Researcher: The starting design is a nanobody against RNA 2',3'-cyclic phosphodiesterase from Gammaproteobacteria.

Target: MSEERYFFALWPDETVRYRLSTLAHTSEPGEGRRHNAKDLHMTLVFLGQIAPSQKRCIEDVADGIRGAPIELSIDRTGYWSRPRIFWASPGETPPALSQLVVDLNNGLTGCGHEPEERSYKPHVTLYRKARRVVPQQLAEPIVWQVNEFVLASSANPGSSGTRYQVLRRWALG

Starting binder: QVQLQESGGGLVQAGGSLRLSCAVSGITVSEAFFYWYRQAPGKQRELVAIIMTKDYIAYADSAKGRFTISRDNTKNTVYLQMDNLKPEDTAVYYCNAESDDGDYWGQGTQVTVSS

The two are predicted to dock like this:
Amino acid sequence: MSEERYFFALWPDETVRYRLSTLAHTSEPGEGRRHNAKDLHMTLVFLGQIAPSQKRCIEDVADGIRGAPIELSIDRTGYWSRPRIFWASPGETPPALSQLVVDLNNGLTGCGHEPEERSYKPHVTLYRKARRVVPQQLAEPIVWQVNEFVLASSANPGSSGTRYQVLRRWALG
Amino acid sequence: QVQLQESGGGLVQAGGSLRLSCAVSGITVSEAFFYWYRQAPGKQRELVAIIMTKDYIAYADSAKGRFTISRDNTKNTVYLQMDNLKPEDTAVYYCNAESDDGDYWGQGTQVTVSS
């Protein structure tokens, strides 16, 4: 039985995807699985498995979001040893991004979703199962103008190719 | 089955040129992202050039101005034109394809640049 997992995310356009993929390829951490360029994203809210009726509820929440466009400046890489992921991130979280995550979490409580207790840490995973990574400041930040957010799912878990599918998009602004 | 076959390597004098080819079967070159990497003896593998879509090309600093990546959709082949070669360009050069179906590598072609 296929059990798709759902999440809200920011999905890069081709230009941002190109720059993030270039960063991943130039930063090779010696070991690990590089995310396919088409799978690169920044998660807003992880939902996990959801019932069909919950799916309608979470989409209704997203329909009501009135967030502003976001300018992200991806200016650094880092590594988290526990999950063994190598990632890229903005040094500071734009207020509009923080507000979007708050608004989504608040609305989603009405759908039975409980927000995570940990603070939101925006990042784009470049490699999983990585090791031996030296964090870097990027000489030229990757500017990502965000004018939409998406609902996505894990359509092809375990695939060596693309693993995620964008299901719906909502405009910001 | 996806296969990548590099060719065009060899021995060349410093200042010379070579064109590497990566013949691709099993996927269409226009619908995948392609990368040239190289690995010199005793060194880590490093990126040389990227071609993702027709409009997005990037080069490592060591390759800028000297190397040109391109593709020929009719021959289903990706190229690396290498000009003004230097001894430090000596390495095995690898073609890498990133597609929706997976990540694929060729076996590599040796480039040797004598001083």

How does it sit?

Modeller: The structures and outcomes here are a model's predictions, plausible but not verified by measurement. Numbering is sequential along each chain, not by an antibody scheme.

The binder's CDR2 lies along a target helix, with Thr53 hydrogen-bonding to Glu14, Tyr56 against Tyr18, Met52 against Tyr18 and Ser21, and Ile50 against Thr22. Binder Tyr35 and Tyr37 hydrogen-bond to target His25, which framework Leu47 also touches, and CDR1 Phe33 rests on target Ala37. In CDR3, Glu98 and Ser99 hydrogen-bond to target Ala37 and Asn36 respectively, while Asp100 and Asp103 form salt bridges with target Lys38 and Arg34.

Researcher: What do I50V, M52Y and Y56D do in CDR2?

Modeller: This variant scores far below the starting design. The original residues cover target Tyr18, Ser21 and Thr22, and the model cannot place the variant reliably. Putting a charged aspartate where a ring meets Tyr18 may be costly, but the substitutions cannot be judged separately.

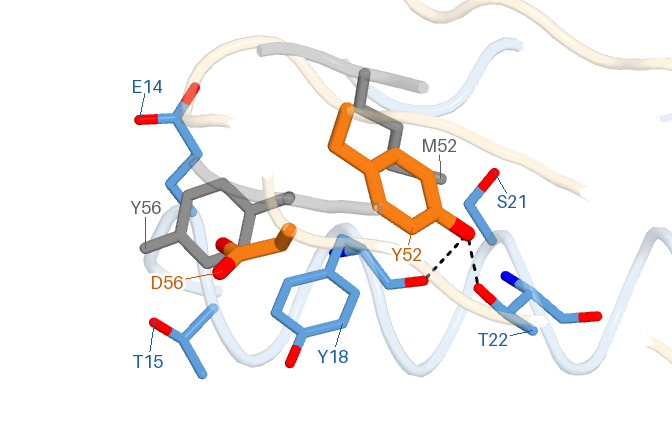
M52Y and Y56D near target Tyr18, Ser21 and Thr22, with old side chains gray, new ones orange and target residues blue. The close-ups each come from a single predicted structure, whose polar contacts are dashed; a bond that most other predictions lack is treated as absent in the text.

Researcher: And N96H with G102A, in CDR3?

Modeller: The calculation disfavors them. Binder Asn96 only grazes target Arg34, as Gly102 does target Ser160 and Gly161. The variant's placement is uncertain, and such light contacts do not explain the loss.

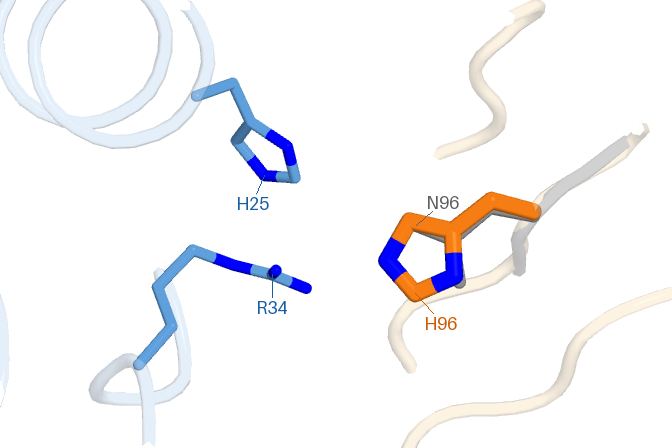
N96H near target His25 and Arg34, with the variant laid onto the parent's pose.

Researcher: What about Y35W in CDR1 and I57G in CDR2?

Modeller: The variant is less likely to bind, by the model. Binder Tyr35 lies against target His25 and hydrogen-bonds to it, while Ile57 has no lasting target contact. No dependable arrangement emerges. Tryptophan may be too bulky, or glycine may loosen CDR2.

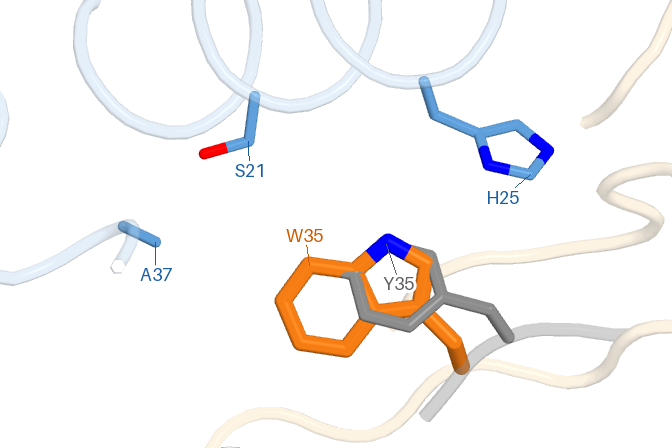
Y35W beside target Ser21, His25 and Ala37.

Researcher: How do D101E, G102S and D103A fare?

Modeller: They score below the parent, and the new contacts are unresolved. Binder Asp101 and Gly102 only skim the target loop at Ser160 and Gly161, whereas Asp103 pairs with target Arg34. Alanine cannot keep that salt bridge, though the cost could equally come from reshaping CDR3 by replacing its glycine.

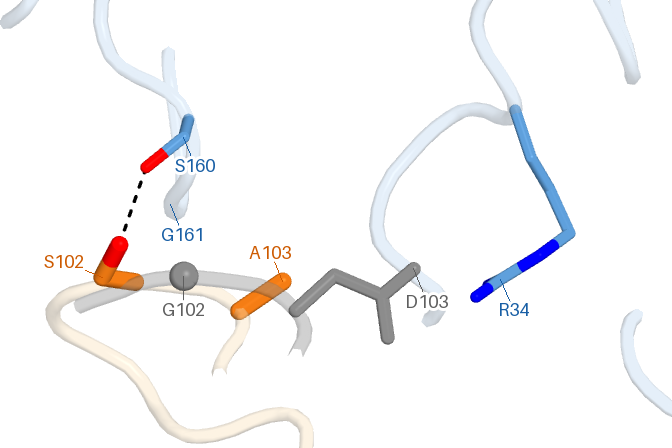
G102S and D103A near target Arg34, Ser160 and Gly161.

Researcher: What happens with I50F, Y56W and S99T?

Modeller: The modelled interaction gets much weaker, with no settled placement. Binder Ile50 and Tyr56 already lie against target Thr22 and Tyr18, so larger side chains might crowd the helix. Binder Ser99 bonds to target Asn36 through its backbone, which threonine could in principle also do.

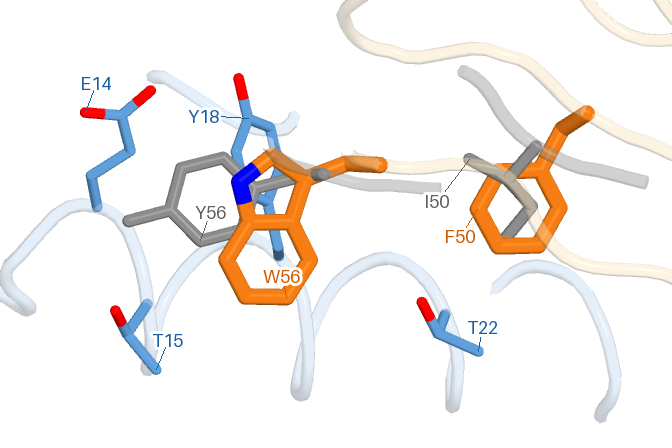
Y56W and I50F near target Glu14, Thr15, Tyr18 and Thr22.

Researcher: And with I50N, Y56I and D100I?

Modeller: That variant is strongly disfavored by the calculation. Binder Asp100 pairs with target Lys38 and shares a backbone hydrogen bond with target Thr162. Isoleucine removes its charge, while CDR2 loses a hydrophobic side chain beside target Thr22 and a ring beside Tyr18. Any of these could matter, and the new geometry is unclear.

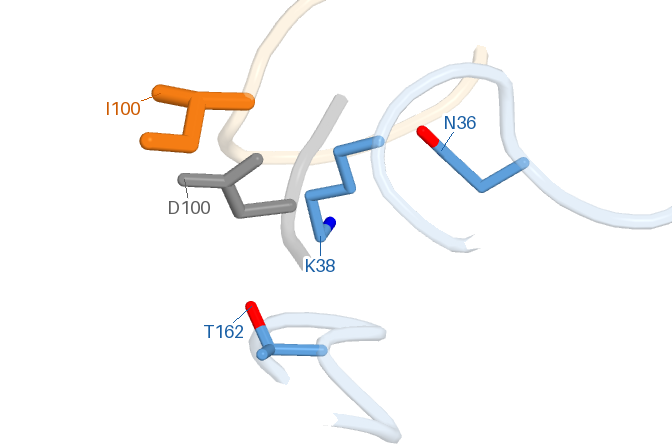
D100I near target Asn36, Lys38 and Thr162.

Researcher: What do T28S and Y56H give?

Modeller: A variant much more likely to bind, by the model, and it becomes the parent. Binder position 28, in CDR1, has no stable target contact before or after. His56 keeps the contact with target Tyr18 and adds Glu14, perhaps because a smaller polar ring suits a spot between an aromatic and an acid. Elsewhere, binder Phe33 gains target Lys38 and binder Leu47 leaves target Thr26. Neither substitution is tested alone.

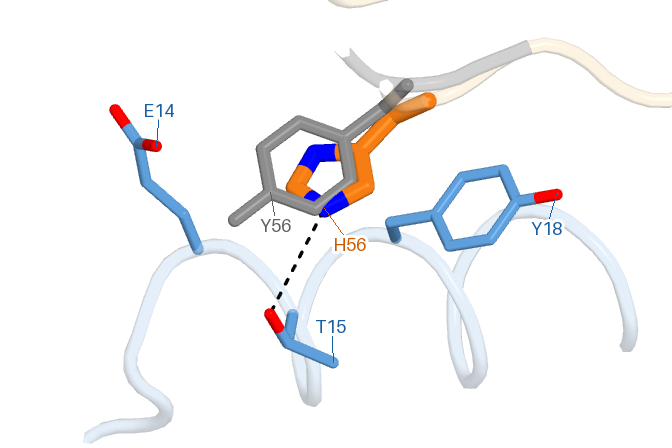
Y56H beside target Glu14, Thr15 and Tyr18.

Researcher: On that parent, what about D100T and D103L?

Modeller: The variant scores about level, so the parent stays. The salt bridges to target Lys38 and Arg34 disappear, and binder Leu103 only brushes target Arg34 and Ser160. Thr100 retains the backbone bonding to target Thr162, while binder Phe33 and Tyr37 gain packing against target Arg17 and His25. This suggests the charges are dispensable here, or their loss is offset.

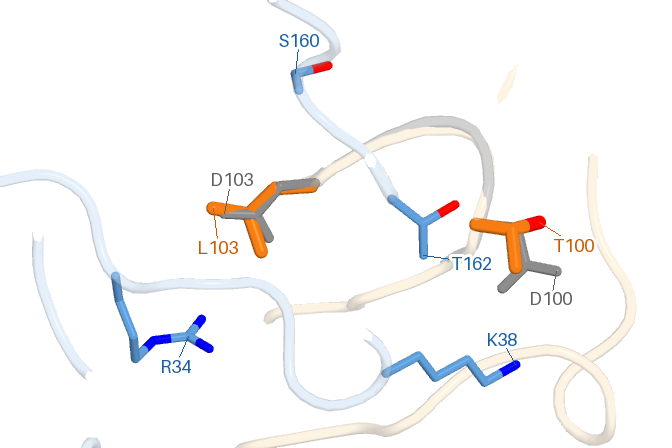
D100T and D103L near target Arg34, Lys38, Ser160 and Thr162.

Researcher: And T53K with D101I?

Modeller: They score far below the parent. There, binder Thr53 lightly touches target Glu14, and Asp101 skims target Ser160 and Gly161. Lysine near a glutamate might seem attractive, yet no reliable complex results. The old contacts leave the drop unexplained.

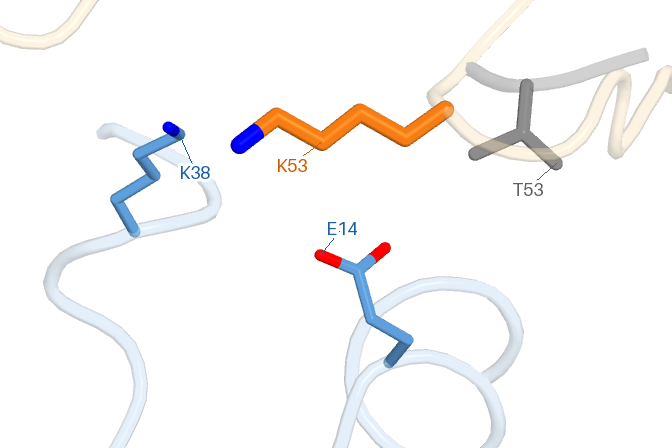
T53K with target Glu14 and Lys38.

Researcher: How do M52Y and A58S fare in CDR2?

Modeller: The modelled interaction gets stronger, and both are carried forward. Binder Tyr52 keeps methionine's packing against target Tyr18 and Ser21, and adds hydrogen bonds to Ser21, Thr22 and the backbone of Tyr18 and Thr22. A ring tipped with a hydroxyl plausibly suits this partly polar helix face. Binder position 58 trades contact with target Tyr18 for a light touch on Thr22. Binder Phe33 gains Tyr18, and some contacts lapse, including that of His56 with target Glu14. M52Y also appears in the disfavored variant with I50V and Y56D, so its company seems to matter.

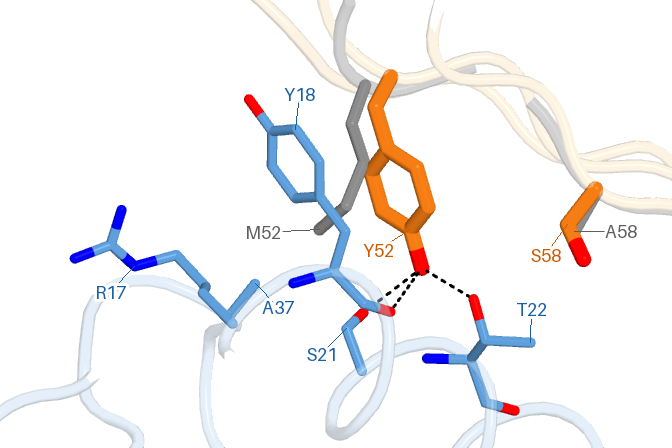
M52Y and A58S near target Tyr18, Ser21 and Thr22.

Researcher: What about Y52M with H56K?

Modeller: The calculation strongly disfavors the pair. Binder Met52 and Lys56 both still touch target Tyr18, but tyrosine's hydrogen bonds vanish, and binder Phe33 leaves Tyr18. Gains elsewhere, such as a bond from binder Tyr35 to target Ser21, apparently fall short. Losing either ring could be responsible.

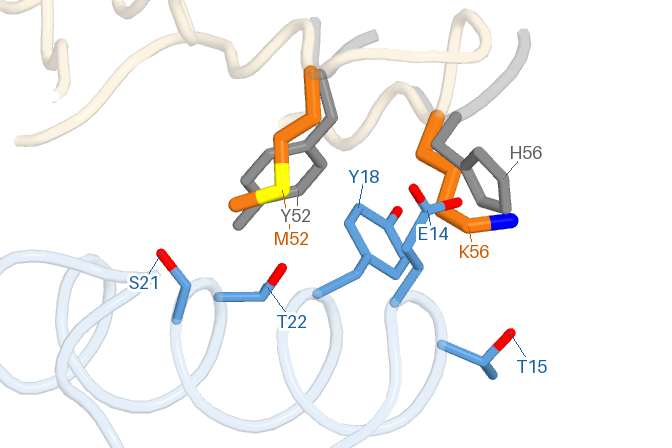
Y52M and H56K near target Glu14, Tyr18, Ser21 and Thr22.

Researcher: And Y52L with D100K?

Modeller: Binding becomes far less likely, by the model, which finds no trustworthy fit. Leucine's side chain cannot reproduce the hydrogen bonds from binder Tyr52 to the helix. Lysine puts a positive charge where binder Asp100 pairs with target Lys38, so repulsion may contribute.

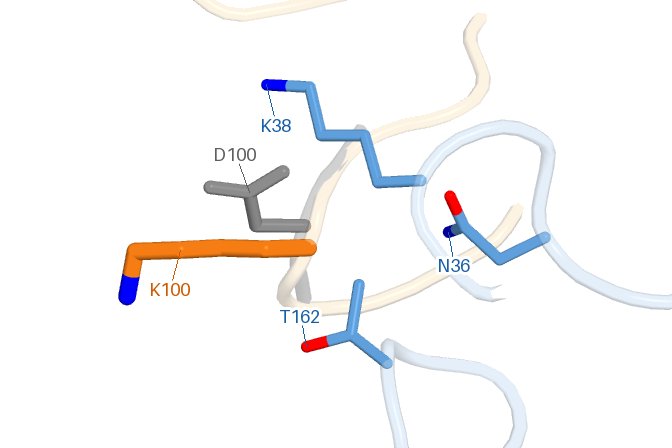
D100K near target Asn36, Lys38 and Thr162.

Researcher: What do Y35L and I50T do?

Modeller: The modelled interaction weakens greatly. Binder Leu35 still touches target His25 but loses the hydrogen bond, and Thr50 bonds to target Tyr18 instead of resting on Thr22. Binder Tyr52 loses its bonds to target Ser21 and the Tyr18 backbone and now meets Glu14. That suggests the binder shifts on the helix, disturbing a residue that is itself unchanged.

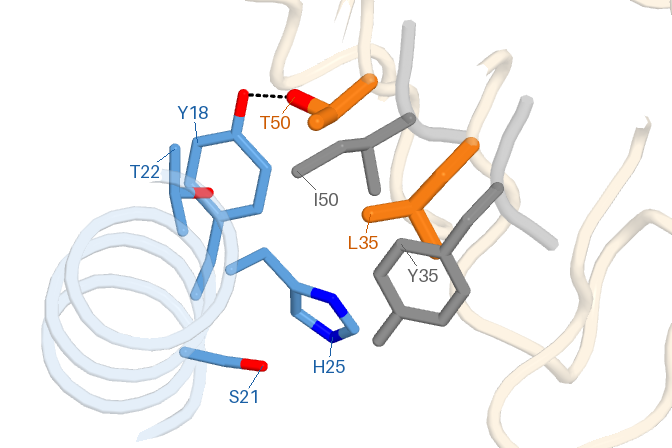
I50T and Y35L near target Tyr18, Ser21, Thr22 and His25.

Researcher: How about Y52V, T53D and S99N?

Modeller: This variant falls far below the parent and cannot be positioned with confidence. Valine lacks the reach and hydroxyl of binder Tyr52. Thr53, which hydrogen-bonds to target Tyr18 in this parent, becomes an acid that target Glu14 might repel. Whether binder position 99 keeps its backbone bond to target Asn36 is unknown.

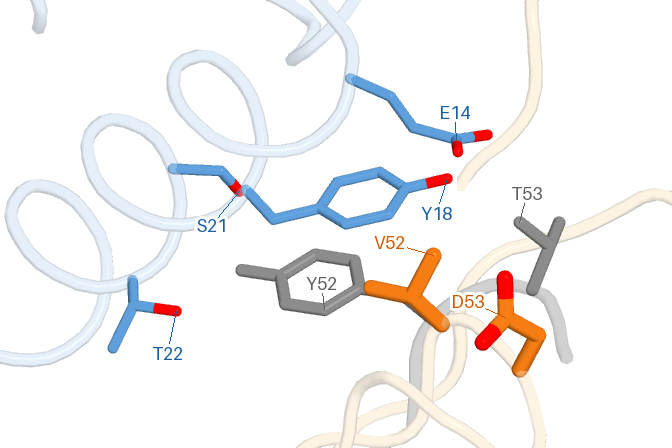
Y52V and T53D near target Glu14, Tyr18, Ser21 and Thr22, with the variant laid onto the parent's pose.

Researcher: And F33Y, Y35R and S99V?

Modeller: They are heavily disfavored by the calculation. In the parent, Phe33 touches target Tyr18 and Ala37, Tyr35 meets target His25, and Ser99 bonds to target Asn36. Burying an extra hydroxyl or a long charged side chain may be costly, but there is no firm structure to check that against.

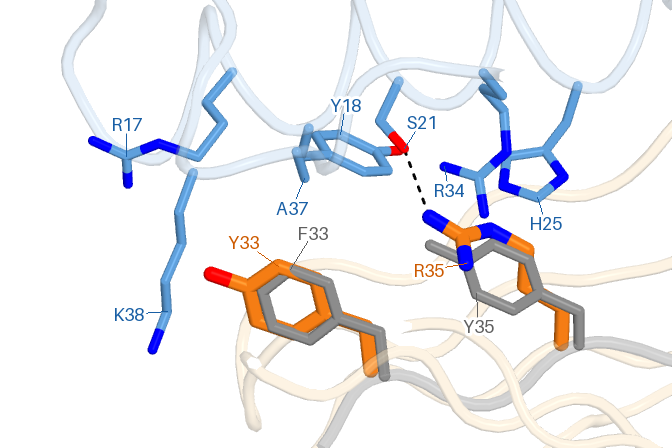
F33Y and Y35R near target Tyr18, His25, Arg34 and Ala37.

Researcher: What comes of Y35I with D100P?

Modeller: The variant is much less likely to bind, by the model. Binder Ile35 touches target His25 without a hydrogen bond. Pro100 rests against target Lys38 but loses the salt bridge and the backbone bond to Thr162, consistent with proline having neither a charge nor an amide hydrogen. As in the Leu35 variant, binder Tyr52 loses its bonds to target Ser21 and the Tyr18 backbone.

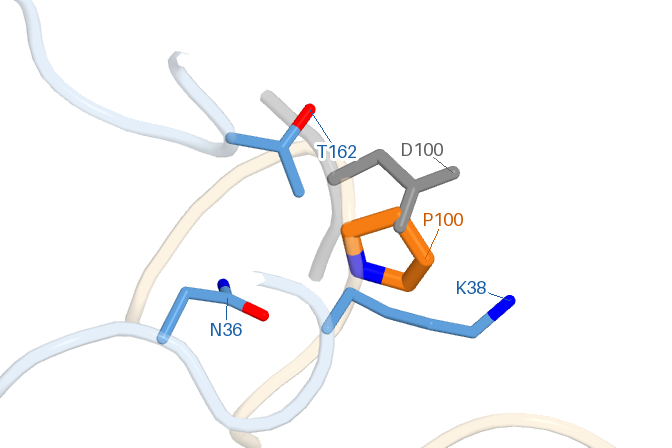
D100P near target Asn36, Lys38 and Thr162.

Researcher: What about Y35S, S99T and D101N?

Modeller: The calculation favors this variant, and it becomes the parent. Binder Ser35 only grazes target His25, so tyrosine's hydrogen bond there appears dispensable. Thr99 keeps the backbone bond to target Asn36, and Asn101 makes a backbone bond to target Ser160, which aspartate merely skims. Binder Ile50 leaves target Thr22. A better seated CDR3 might explain the gain, but no single substitution can be credited.

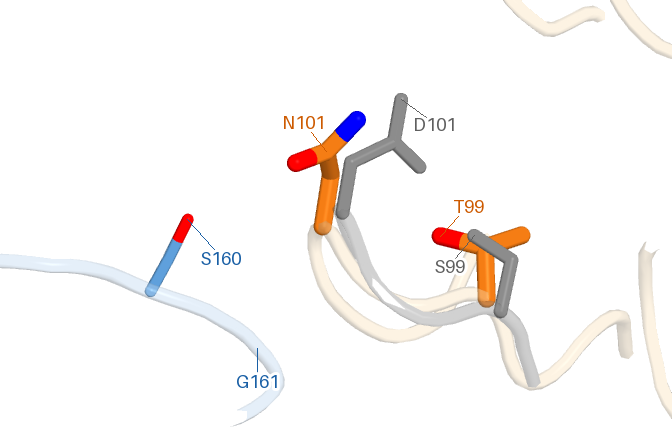
S99T and D101N with target Ser160 and Gly161.

Researcher: Which design is best overall?

Modeller: That one, which scores far above the start. It carries T28S, Y35S, M52Y, Y56H, A58S, S99T and D101N, and its interface is predicted with confidence.

Final binder: QVQLQESGGGLVQAGGSLRLSCAVSGISVSEAFFSWYRQAPGKQRELVAIIYTKDHISYADSAKGRFTISRDNTKNTVYLQMDNLKPEDTAVYYCNAETDNGDYWGQGTQVTVSS

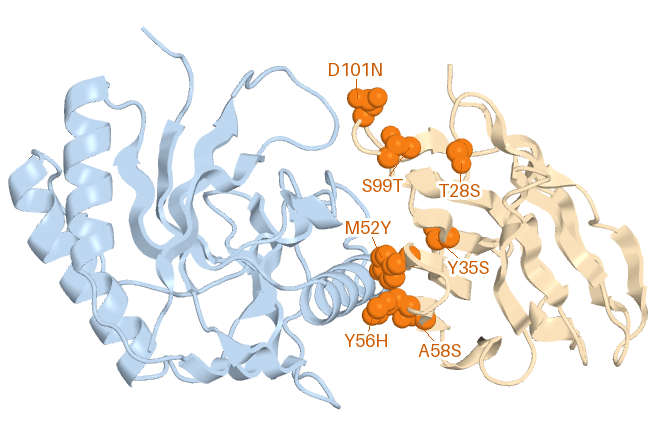
The whole final complex, with the target pale blue, the binder pale orange and side chains that differ from the start as orange spheres.

Researcher: What does this target want from a binder?

Modeller: The predictions favor rings along the target helix: binder Tyr52 hydrogen-bonding around Tyr18, Ser21 and Thr22, with His56 and Phe33 also against Tyr18. Small, polar Ser58 sits at target Thr22, and binder Tyr37 joins hydrophobic Leu47 and Ile50 around target His25. Serine is accepted at binder position 35.

In CDR3 they favor backbone hydrogen bonds, from binder positions 99, 100 and 101 to target Asn36, Thr162 and Ser160. Binder Glu98 and Asp103 pair with target Arg34, and Asp100 with target Lys38, although a variant lacking both aspartates scores about the same as its parent.

The predictions disfavor variants that replace binder Ile50 or Tyr52, put a charged residue at 53, put aspartate, lysine, isoleucine or tryptophan at 56, put tryptophan, leucine, isoleucine or arginine at 35, or put lysine, proline or isoleucine at 100. Each of these comes with other substitutions, so they are inferred cautions rather than isolated effects.